# Mutating a minibinder against an archaeal DUF309 protein

The target was a DUF309 domain-containing protein from Archaea.

Target sequence: MPQPKARELSQDEMNLLEEGLEEFDNGRYWHAHESWEDLWNSLKRRFAPPEEVLLVQGMIQTSALLLHYENKNHRGVTSQWEKLYPKLQDWGVAWGLDIATHLTAIETFAADVNLWSKDPRGHLFPRA

Starting binder sequence: MPEDLTPEEQEAFYEYVMAHDPELADELEPFFFPASAEEPVTPEIEREAARIIAIVRARLAAQQ

Predicted starting complex, target first:
Amino acid sequence: MPQPKARELSQDEMNLLEEGLEEFDNGRYWHAHESWEDLWNSLKRRFAPPEEVLLVQGMIQTSALLLHYENKNHRGVTSQWEKLYPKLQDWGVAWGLDIATHLTAIETFAADVNLWSKDPRGHLFPRA
Amino acid sequence: MPEDLTPEEQEAFYEYVMAHDPELADELEPFFFPASAEEPVTPEIEREAARIIAIVRARLAAQQ
Repeated sequence: MPQPKARELSQDEMNLLEEGLEEFDNGRYWHAHESWEDLWNSLKRRFAPPEEVLLVQGMIQTSALLLHYENKNHRGVTSQWEKLYPKLQDWGVAWGLDIATHLTAIETFAADVNLWSKDPRGHLFPRA
Repeated sequence: MPEDLTPEEQEAFYEYVMAHDPELADELEPFFFPASAEEPVTPEIEREAARIIAIVRARLAAQQ
């Protein structure tokens, strides 16, 4: 199956994406999820391609995973990883973001739930 | 089905759950991360959430 390609976001949607990225890159995972939830709802209202709706939902779930990681919540990390992986696994690049590299980094946190040895604040959302 | 919490209420809800009922965090996810929750909410979880929401709202009101 061919790799999905993301279509252009509206200016308002691009602003929401970028707001969430700024919050995420500053370790404010709660706020990143709020901005990306608004983006997710915008895509659903306009009936965007399902893979793009799932992509945004998966991005939200990576911020939820890192928040759970900060709180050492094993079940929260593992549950979010299982949900987000199928949403992100087939993407390479979308909207100027390197989804594949991001997913690889998130996997290292999900694999570290017996040690809690990593600092989520060191992970910035990769740009393509 | 999940109650409409403000962002402030969602954050306080999460903090309460992590401090008092961390074992329920996954089941309570719709009430603090609605977009990331995919499981149906059982009546038992709805009752637990309602109890916690009432506590959170009372605490936030007392801080005003």

All structures and effects on binding described here were predicted by a computer model, not measured in a laboratory.

## The binder's loop and neighboring helices

The first candidate, Phe32→Met/Glu39→Lys, was expected to leave affinity about where it started. In the binder's second helix, methionine rested against the target's Trp30 as phenylalanine had. In the loop, Lys39 gave up the glutamate's salt bridge to target Lys83, while binder Ala37 gained a backbone hydrogen bond to that lysine, possibly compensating. Neither mutation was kept.

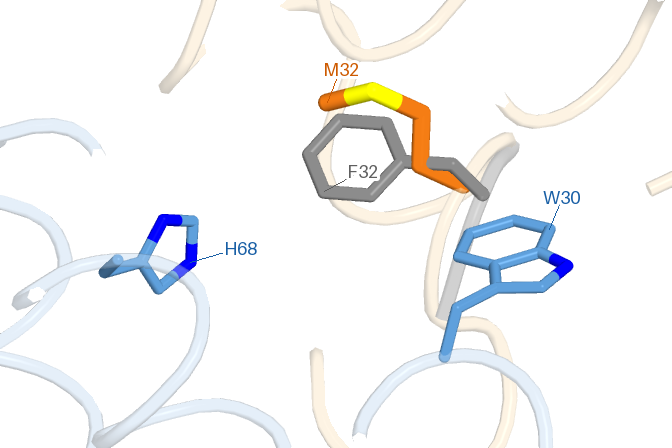
Binder Phe32→Met, with the old side chain in gray, the new one in orange, and target Trp30 and His68 in blue. Only one of the repeated predictions is pictured each time, with dashes for its possible hydrogen bonds; a bond that most other predictions lack is treated as absent in the text.

Pro7→His/Ser36→Ile also made little difference to predicted affinity. His7, in the binder's first helix, took over the proline's contact with target Glu34. In the loop, Ile36 exchanged a backbone hydrogen bond to target Gln61 for packing against Gln57, Ile60 and Gln61, perhaps an even trade.

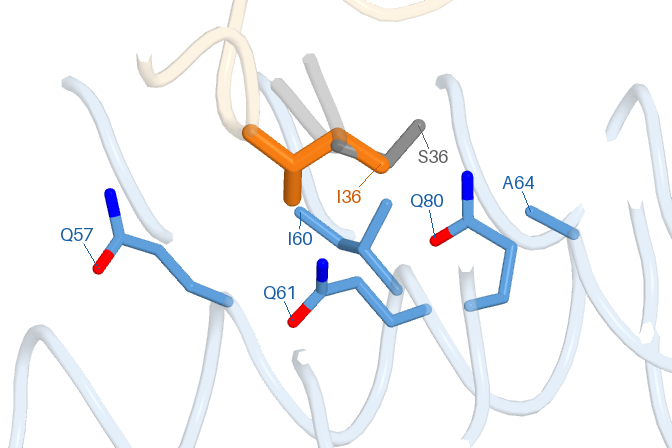
Binder Ser36→Ile among target Gln57, Ile60 and Gln61.

With Met18→Tyr/Pro34→Arg, affinity was again expected to hold steady. Tyr18, in the first helix, kept the methionine's contact with target Asn71 and added hydrogen bonds to target His68 and Asn73. The loop's Arg34, like the proline before it, only grazed the target. The added hydrogen bonds brought no evident net benefit.

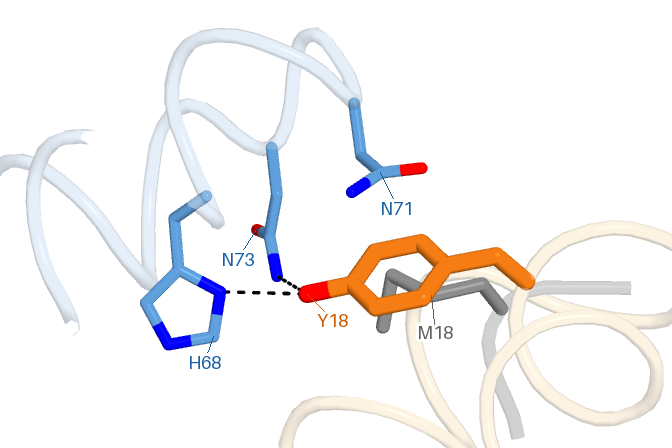
Binder Met18→Tyr beside target His68, Asn71 and Asn73.

Met18→Tyr alone was likewise predicted to be neutral. The ring still lay against target Asn71 but made no hydrogen bonds to the target this time, and binder Tyr14 lost its own bond to Asn71. Methionine apparently served this patch just as well.

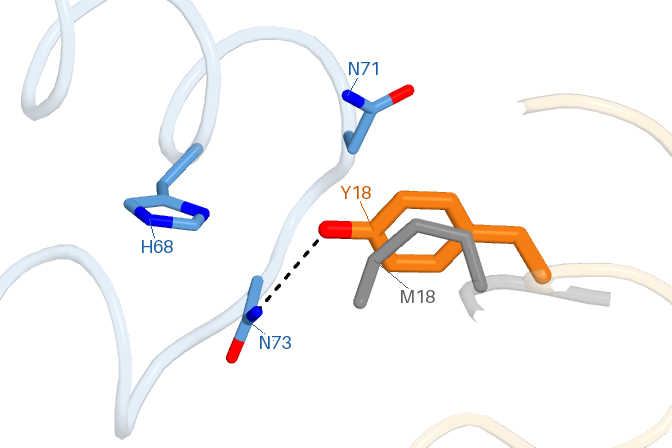
The single binder mutation Met18→Tyr, with target His68, Asn71 and Asn73.

No real change in affinity was expected from Glu27→Leu. This second-helix glutamate had formed a salt bridge with target Arg75, whereas leucine found no lasting partner. The bridge seemed dispensable, perhaps because binder Asp26 also paired with that arginine.

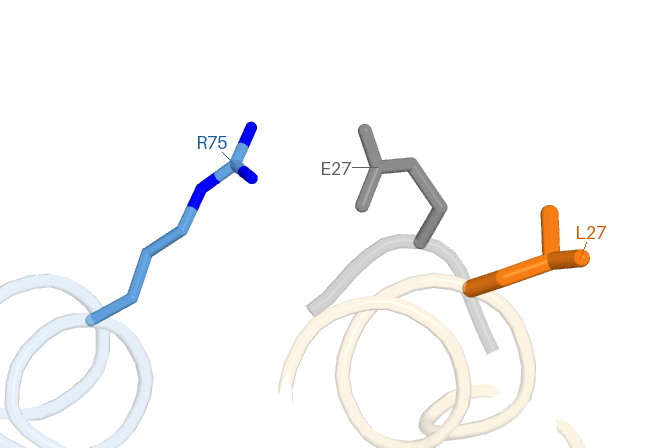
Binder Glu27→Leu near target Arg75.

## Around the target's Trp30

Phe32→Val/Ala37→Arg was expected to reduce affinity. Binder Val32 still touched target Trp30, although valine offers less surface than an aromatic ring. In the loop, Ala37 had brushed target Lys83, and arginine settled on no partner, possibly repelled by the like charge. Either mutation could have been responsible, and the starting sequence remained the best design so far.

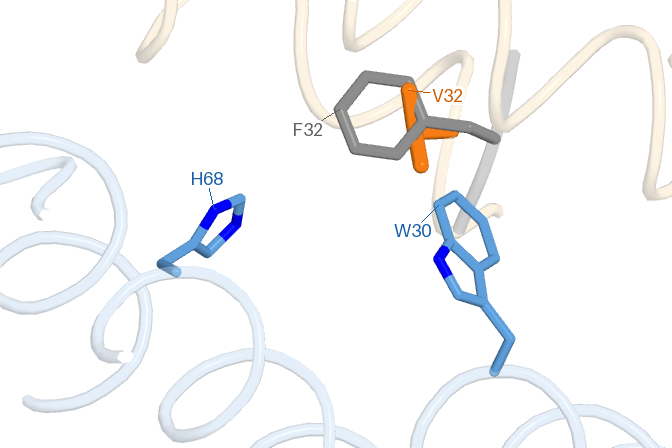
Binder Phe32→Val with target Trp30 and His68.

The next candidate, Gln10→Ser/Glu11→Tyr, was expected to enhance affinity and became the best design so far. Both original first-helix residues had leaned on target Trp30. The short Ser10 largely withdrew, while Tyr11 maintained the contact. An aromatic ring plausibly suited the tryptophan's broad nonpolar face better than a charged glutamate, though neither mutation was tested alone.

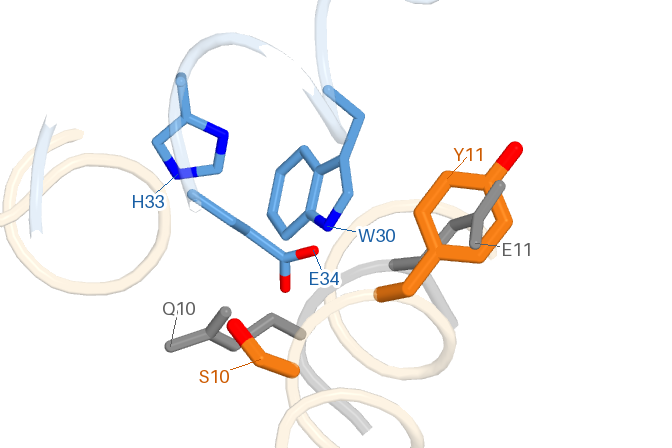
Binder Gln10→Ser/Glu11→Tyr beside target Trp30, His33 and Glu34.

Built on that new design, Tyr11→Arg/Ala35→Gly reduced predicted affinity and was dropped. Binder Arg11 still lay against target Trp30 but put a charge back beside it. In the loop, Gly35 kept the backbone hydrogen bond to target Gln57 and added one to Glu37, yet lost the alanine's contacts with target Trp40 and Ile60. Removing that small hydrophobic anchor may have contributed.

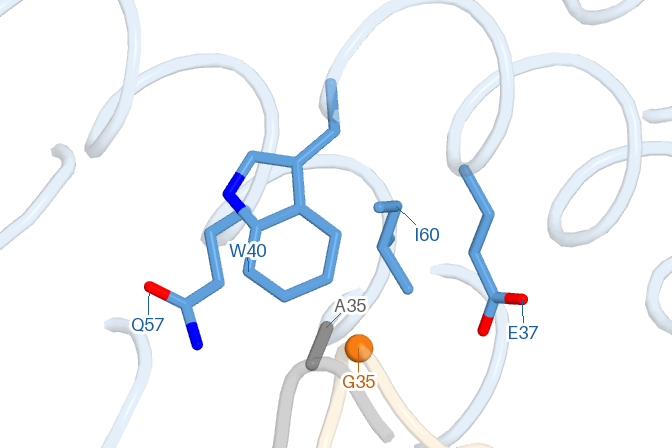
Binder Ala35→Gly facing target Glu37, Trp40, Gln57 and Ile60.

## Where the loop meets the target's helices

A large reduction in affinity was expected for Phe33→Trp/Ser36→Asp. Binder Trp33 retained the phenylalanine's contacts with target Trp30, His33 and Ala64 and also reached Leu67. Binder Asp36 kept hydrogen bonds to target Gln61 and Gln80 but lost the backbone bond to Lys83, and binder Glu29 let go of target His68. The larger ring may have disturbed its neighbors, or the new carboxylate may have been costly to shield from water.

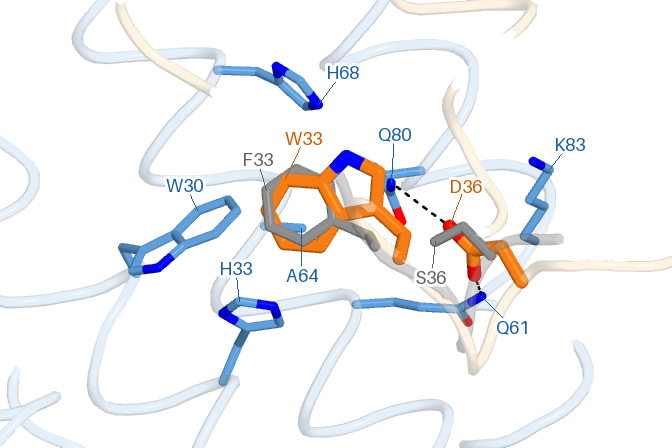
Binder Phe33→Trp/Ser36→Asp amid target Trp30, His33, Gln61, Ala64, His68, Gln80 and Lys83.

Tyr14→Phe/Phe33→His was also expected to reduce affinity. In the binder's first helix, Phe14 stayed against target Trp30 and Leu67 but, lacking a hydroxyl, lost the hydrogen bond to Asn71. The smaller, more polar histidine at binder position 33 no longer reached target Ala64. Both losses were plausible causes.

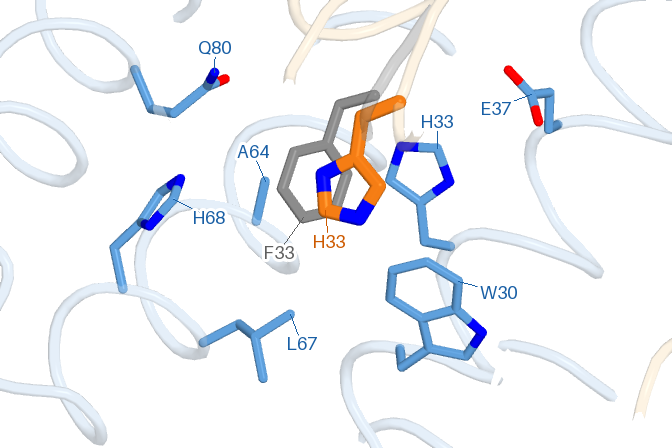
Binder Phe33→His with the target's Trp30, His33, Ala64 and Leu67.

On its own, Ala35→Pro reduced the expected affinity. Proline preserved the alanine's contacts with target Trp40 and Ile60 and its backbone hydrogen bond to Gln57, and it even added contact with Glu37. The contacts did not explain the result, although proline's rigid ring may have constrained the loop.

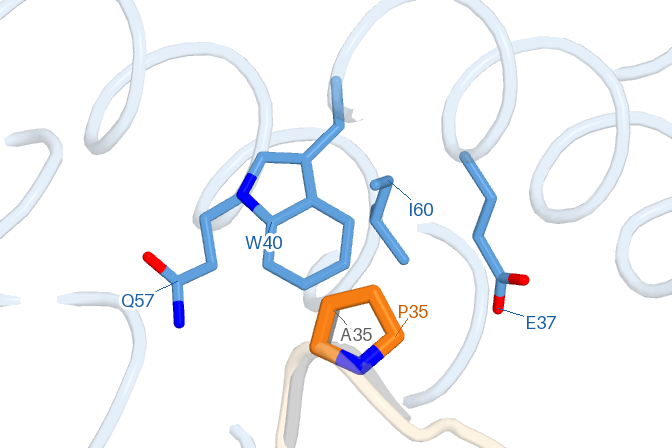
Binder Ala35→Pro beside target Glu37, Trp40, Gln57 and Ile60.

Affinity was predicted to fall with Ala35→Leu as well. Leucine touched target Glu37 and Trp40 but lost Ile60, and the neighboring binder Pro34 came away from Glu37. This suggested a site that accommodated a methyl group more comfortably than a larger hydrophobic side chain.

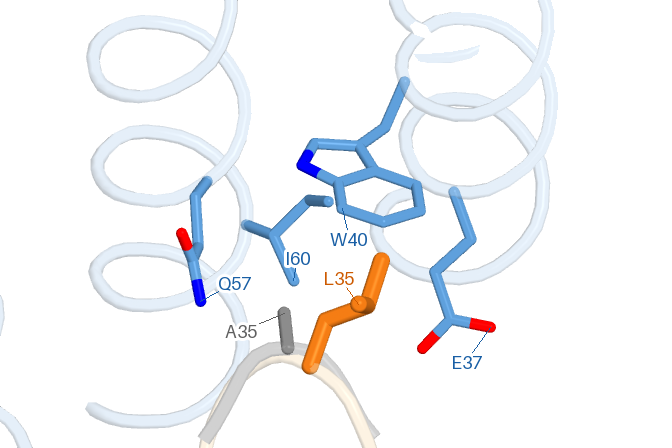
Binder Ala35→Leu with target Glu37, Trp40, Gln57 and Ile60.

Glu29→Ala/Ser36→Phe was expected to reduce affinity, so the best design so far still carried only Gln10→Ser/Glu11→Tyr. Shortening Glu29 in the binder's second helix removed its hydrogen bonds to target His68 and Gln80. Binder Phe36 replaced the serine's bonds to target Gln61, Gln80 and Lys83 with nonpolar contacts to Ile60 and Ala64. The new packing apparently could not make up for the lost polar network.

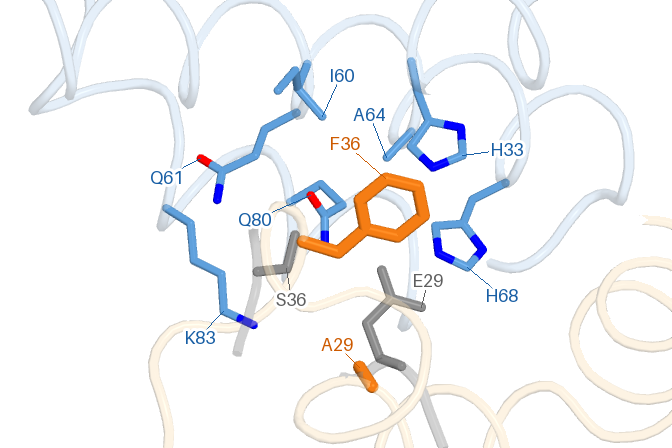
Binder Glu29→Ala/Ser36→Phe among target Ile60, Gln61, Ala64, His68, Gln80 and Lys83.

## The first helix near the target's Glu34 and Asp38

Pro7→Arg was expected to enhance affinity and was carried forward. Binder Pro7 had only skimmed target Glu34 in the preceding design. Arginine lay against that residue and formed salt bridges with both it and target Asp38. With no other mutation or contact change, the likeliest explanation was a long, positive side chain meeting an acidic patch.

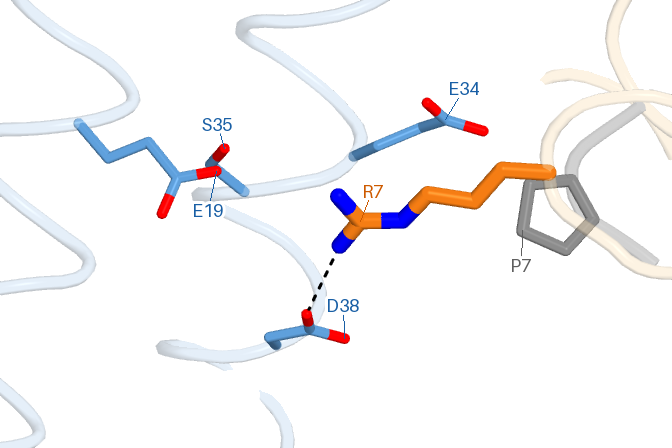
Binder Pro7→Arg near target Glu19, Glu34, Ser35 and Asp38.

Arg7→Lys/Tyr11→Leu further enhanced predicted affinity, making it the best design so far. Binder Lys7 remained against target Glu34 but kept only the salt bridge to Asp38, while Leu11 took the tyrosine's place on target Trp30. No new contact accounted for the gain. Leucine may have fitted the tryptophan better or favored the helix, but its effect could not be separated from the lysine's.

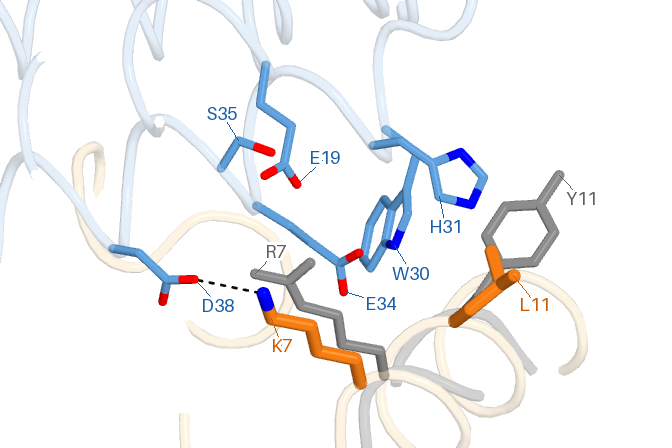
Binder Arg7→Lys/Tyr11→Leu alongside target Trp30, His31, Glu34 and Asp38.

## The second helix and the loop

Asp26→Trp/Ser36→Gln was expected to reduce affinity sharply. In the binder's second helix, Trp26 stayed against target Arg75 but lost the aspartate's hydrogen bond to Asn73. Binder Gln36 kept the serine's hydrogen bonds and pressed against target Gln61 and Gln80, while binder Glu38 and Glu39 both lost hold of target Lys83. Extra bulk at either site may have shifted the fit.

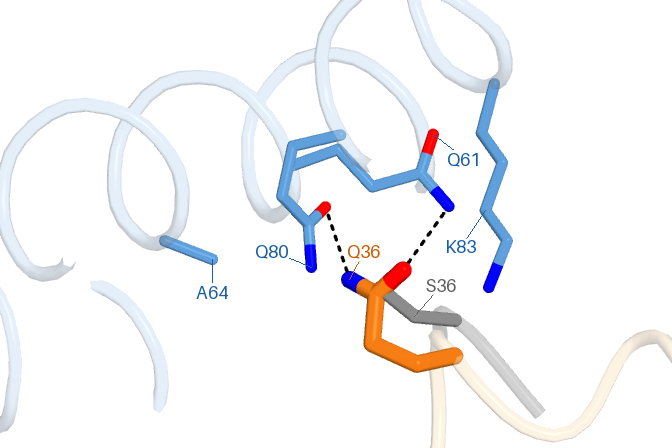
Binder Ser36→Gln with target Gln61, Ala64, Gln80 and Lys83.

For Pro34→Ile/Ala35→Leu, the prediction was a steep reduction in affinity. Binder Pro34 had rested on target Glu37, and Ala35 on target Trp40 and Ile60. This candidate could not be placed reliably on the target, so its new contacts were unknown. Leucine at position 35 had already been unfavorable alone, and removing the proline may also have loosened the loop.

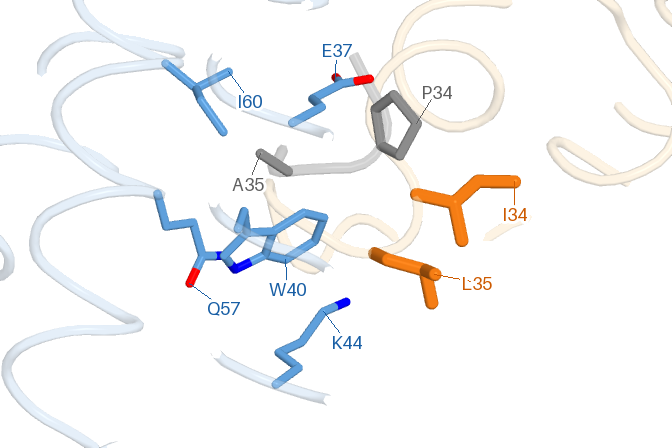
Binder Pro34→Ile/Ala35→Leu laid onto the earlier design's pose, with target Glu37, Trp40, Lys44, Gln57 and Ile60.

Phe33→Leu/Ala35→Ile was expected to reduce affinity greatly too. Binder Leu33 held on to target Trp30, His33 and Ala64 but fell short of Leu67, which binder Tyr14 also lost. Binder Ile35 kept the alanine's contacts and added packing against target Glu37 and Gln57. Its branched side chain may have crowded the site, though the missing ring at position 33 could have mattered as much.

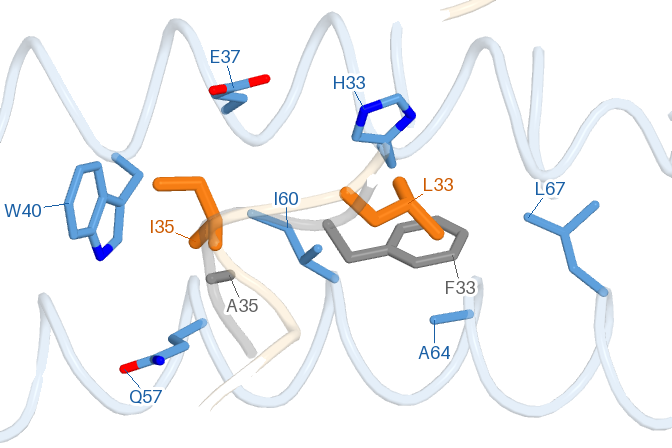
Binder Phe33→Leu/Ala35→Ile against target His33, Glu37, Trp40, Gln57, Ile60, Ala64 and Leu67.

## The whole interface

The best design overall carried Pro7→Lys/Gln10→Ser/Glu11→Leu, all in the first helix. Together, these mutations were expected to enhance affinity greatly over the start, and the interface was predicted with confidence.

Final binder sequence: MPEDLTKEESLAFYEYVMAHDPELADELEPFFFPASAEEPVTPEIEREAARIIAIVRARLAAQQ

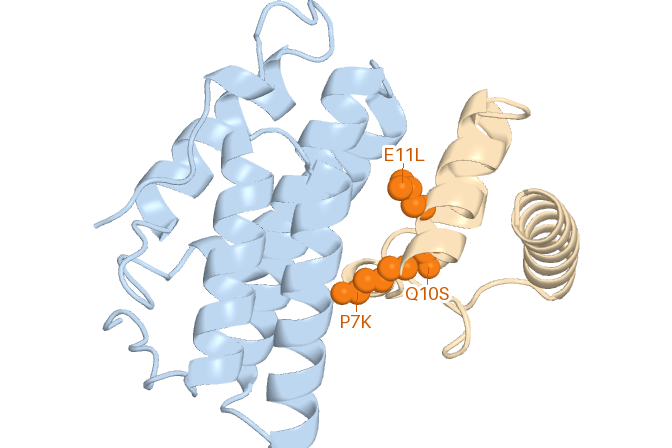
The final complex, with the target in pale blue, the binder in pale orange, and the side chains from Pro7→Lys/Gln10→Ser/Glu11→Leu as orange spheres.

In the binder's first helix, the predictions favored lysine or arginine at position 7, facing target Glu34 and Asp38. They also favored an uncharged, largely hydrophobic side chain at position 11 against target Trp30, though that evidence, like the case for Ser10, came only from paired mutations. Binder Tyr14, Phe32 and Phe33 completed the cover around that tryptophan, with Tyr14 also bonding to target Asn71.

In the loop, the predictions favored alanine at position 35, with its methyl group against target Trp40 and Ile60. The polar side of the interface rested on binder Glu29, bonded to target His68 and Gln80, and the small Ser36, bonded to target Gln61, Gln80 and Lys83. Binder positions 18, 27 and 39 appeared more forgiving.

The clearest thing to avoid was replacing binder Ala35, since every candidate that did so lost predicted affinity. Paired mutations also argued for caution in replacing Phe33, removing the hydrogen-bonding groups of Tyr14, Asp26 or Glu29, or putting aspartate, phenylalanine or glutamine at position 36, although isoleucine was tolerated there. Overall, the predictions favored preserving the loop while matching the first helix to the target's acidic patch and neighboring tryptophan.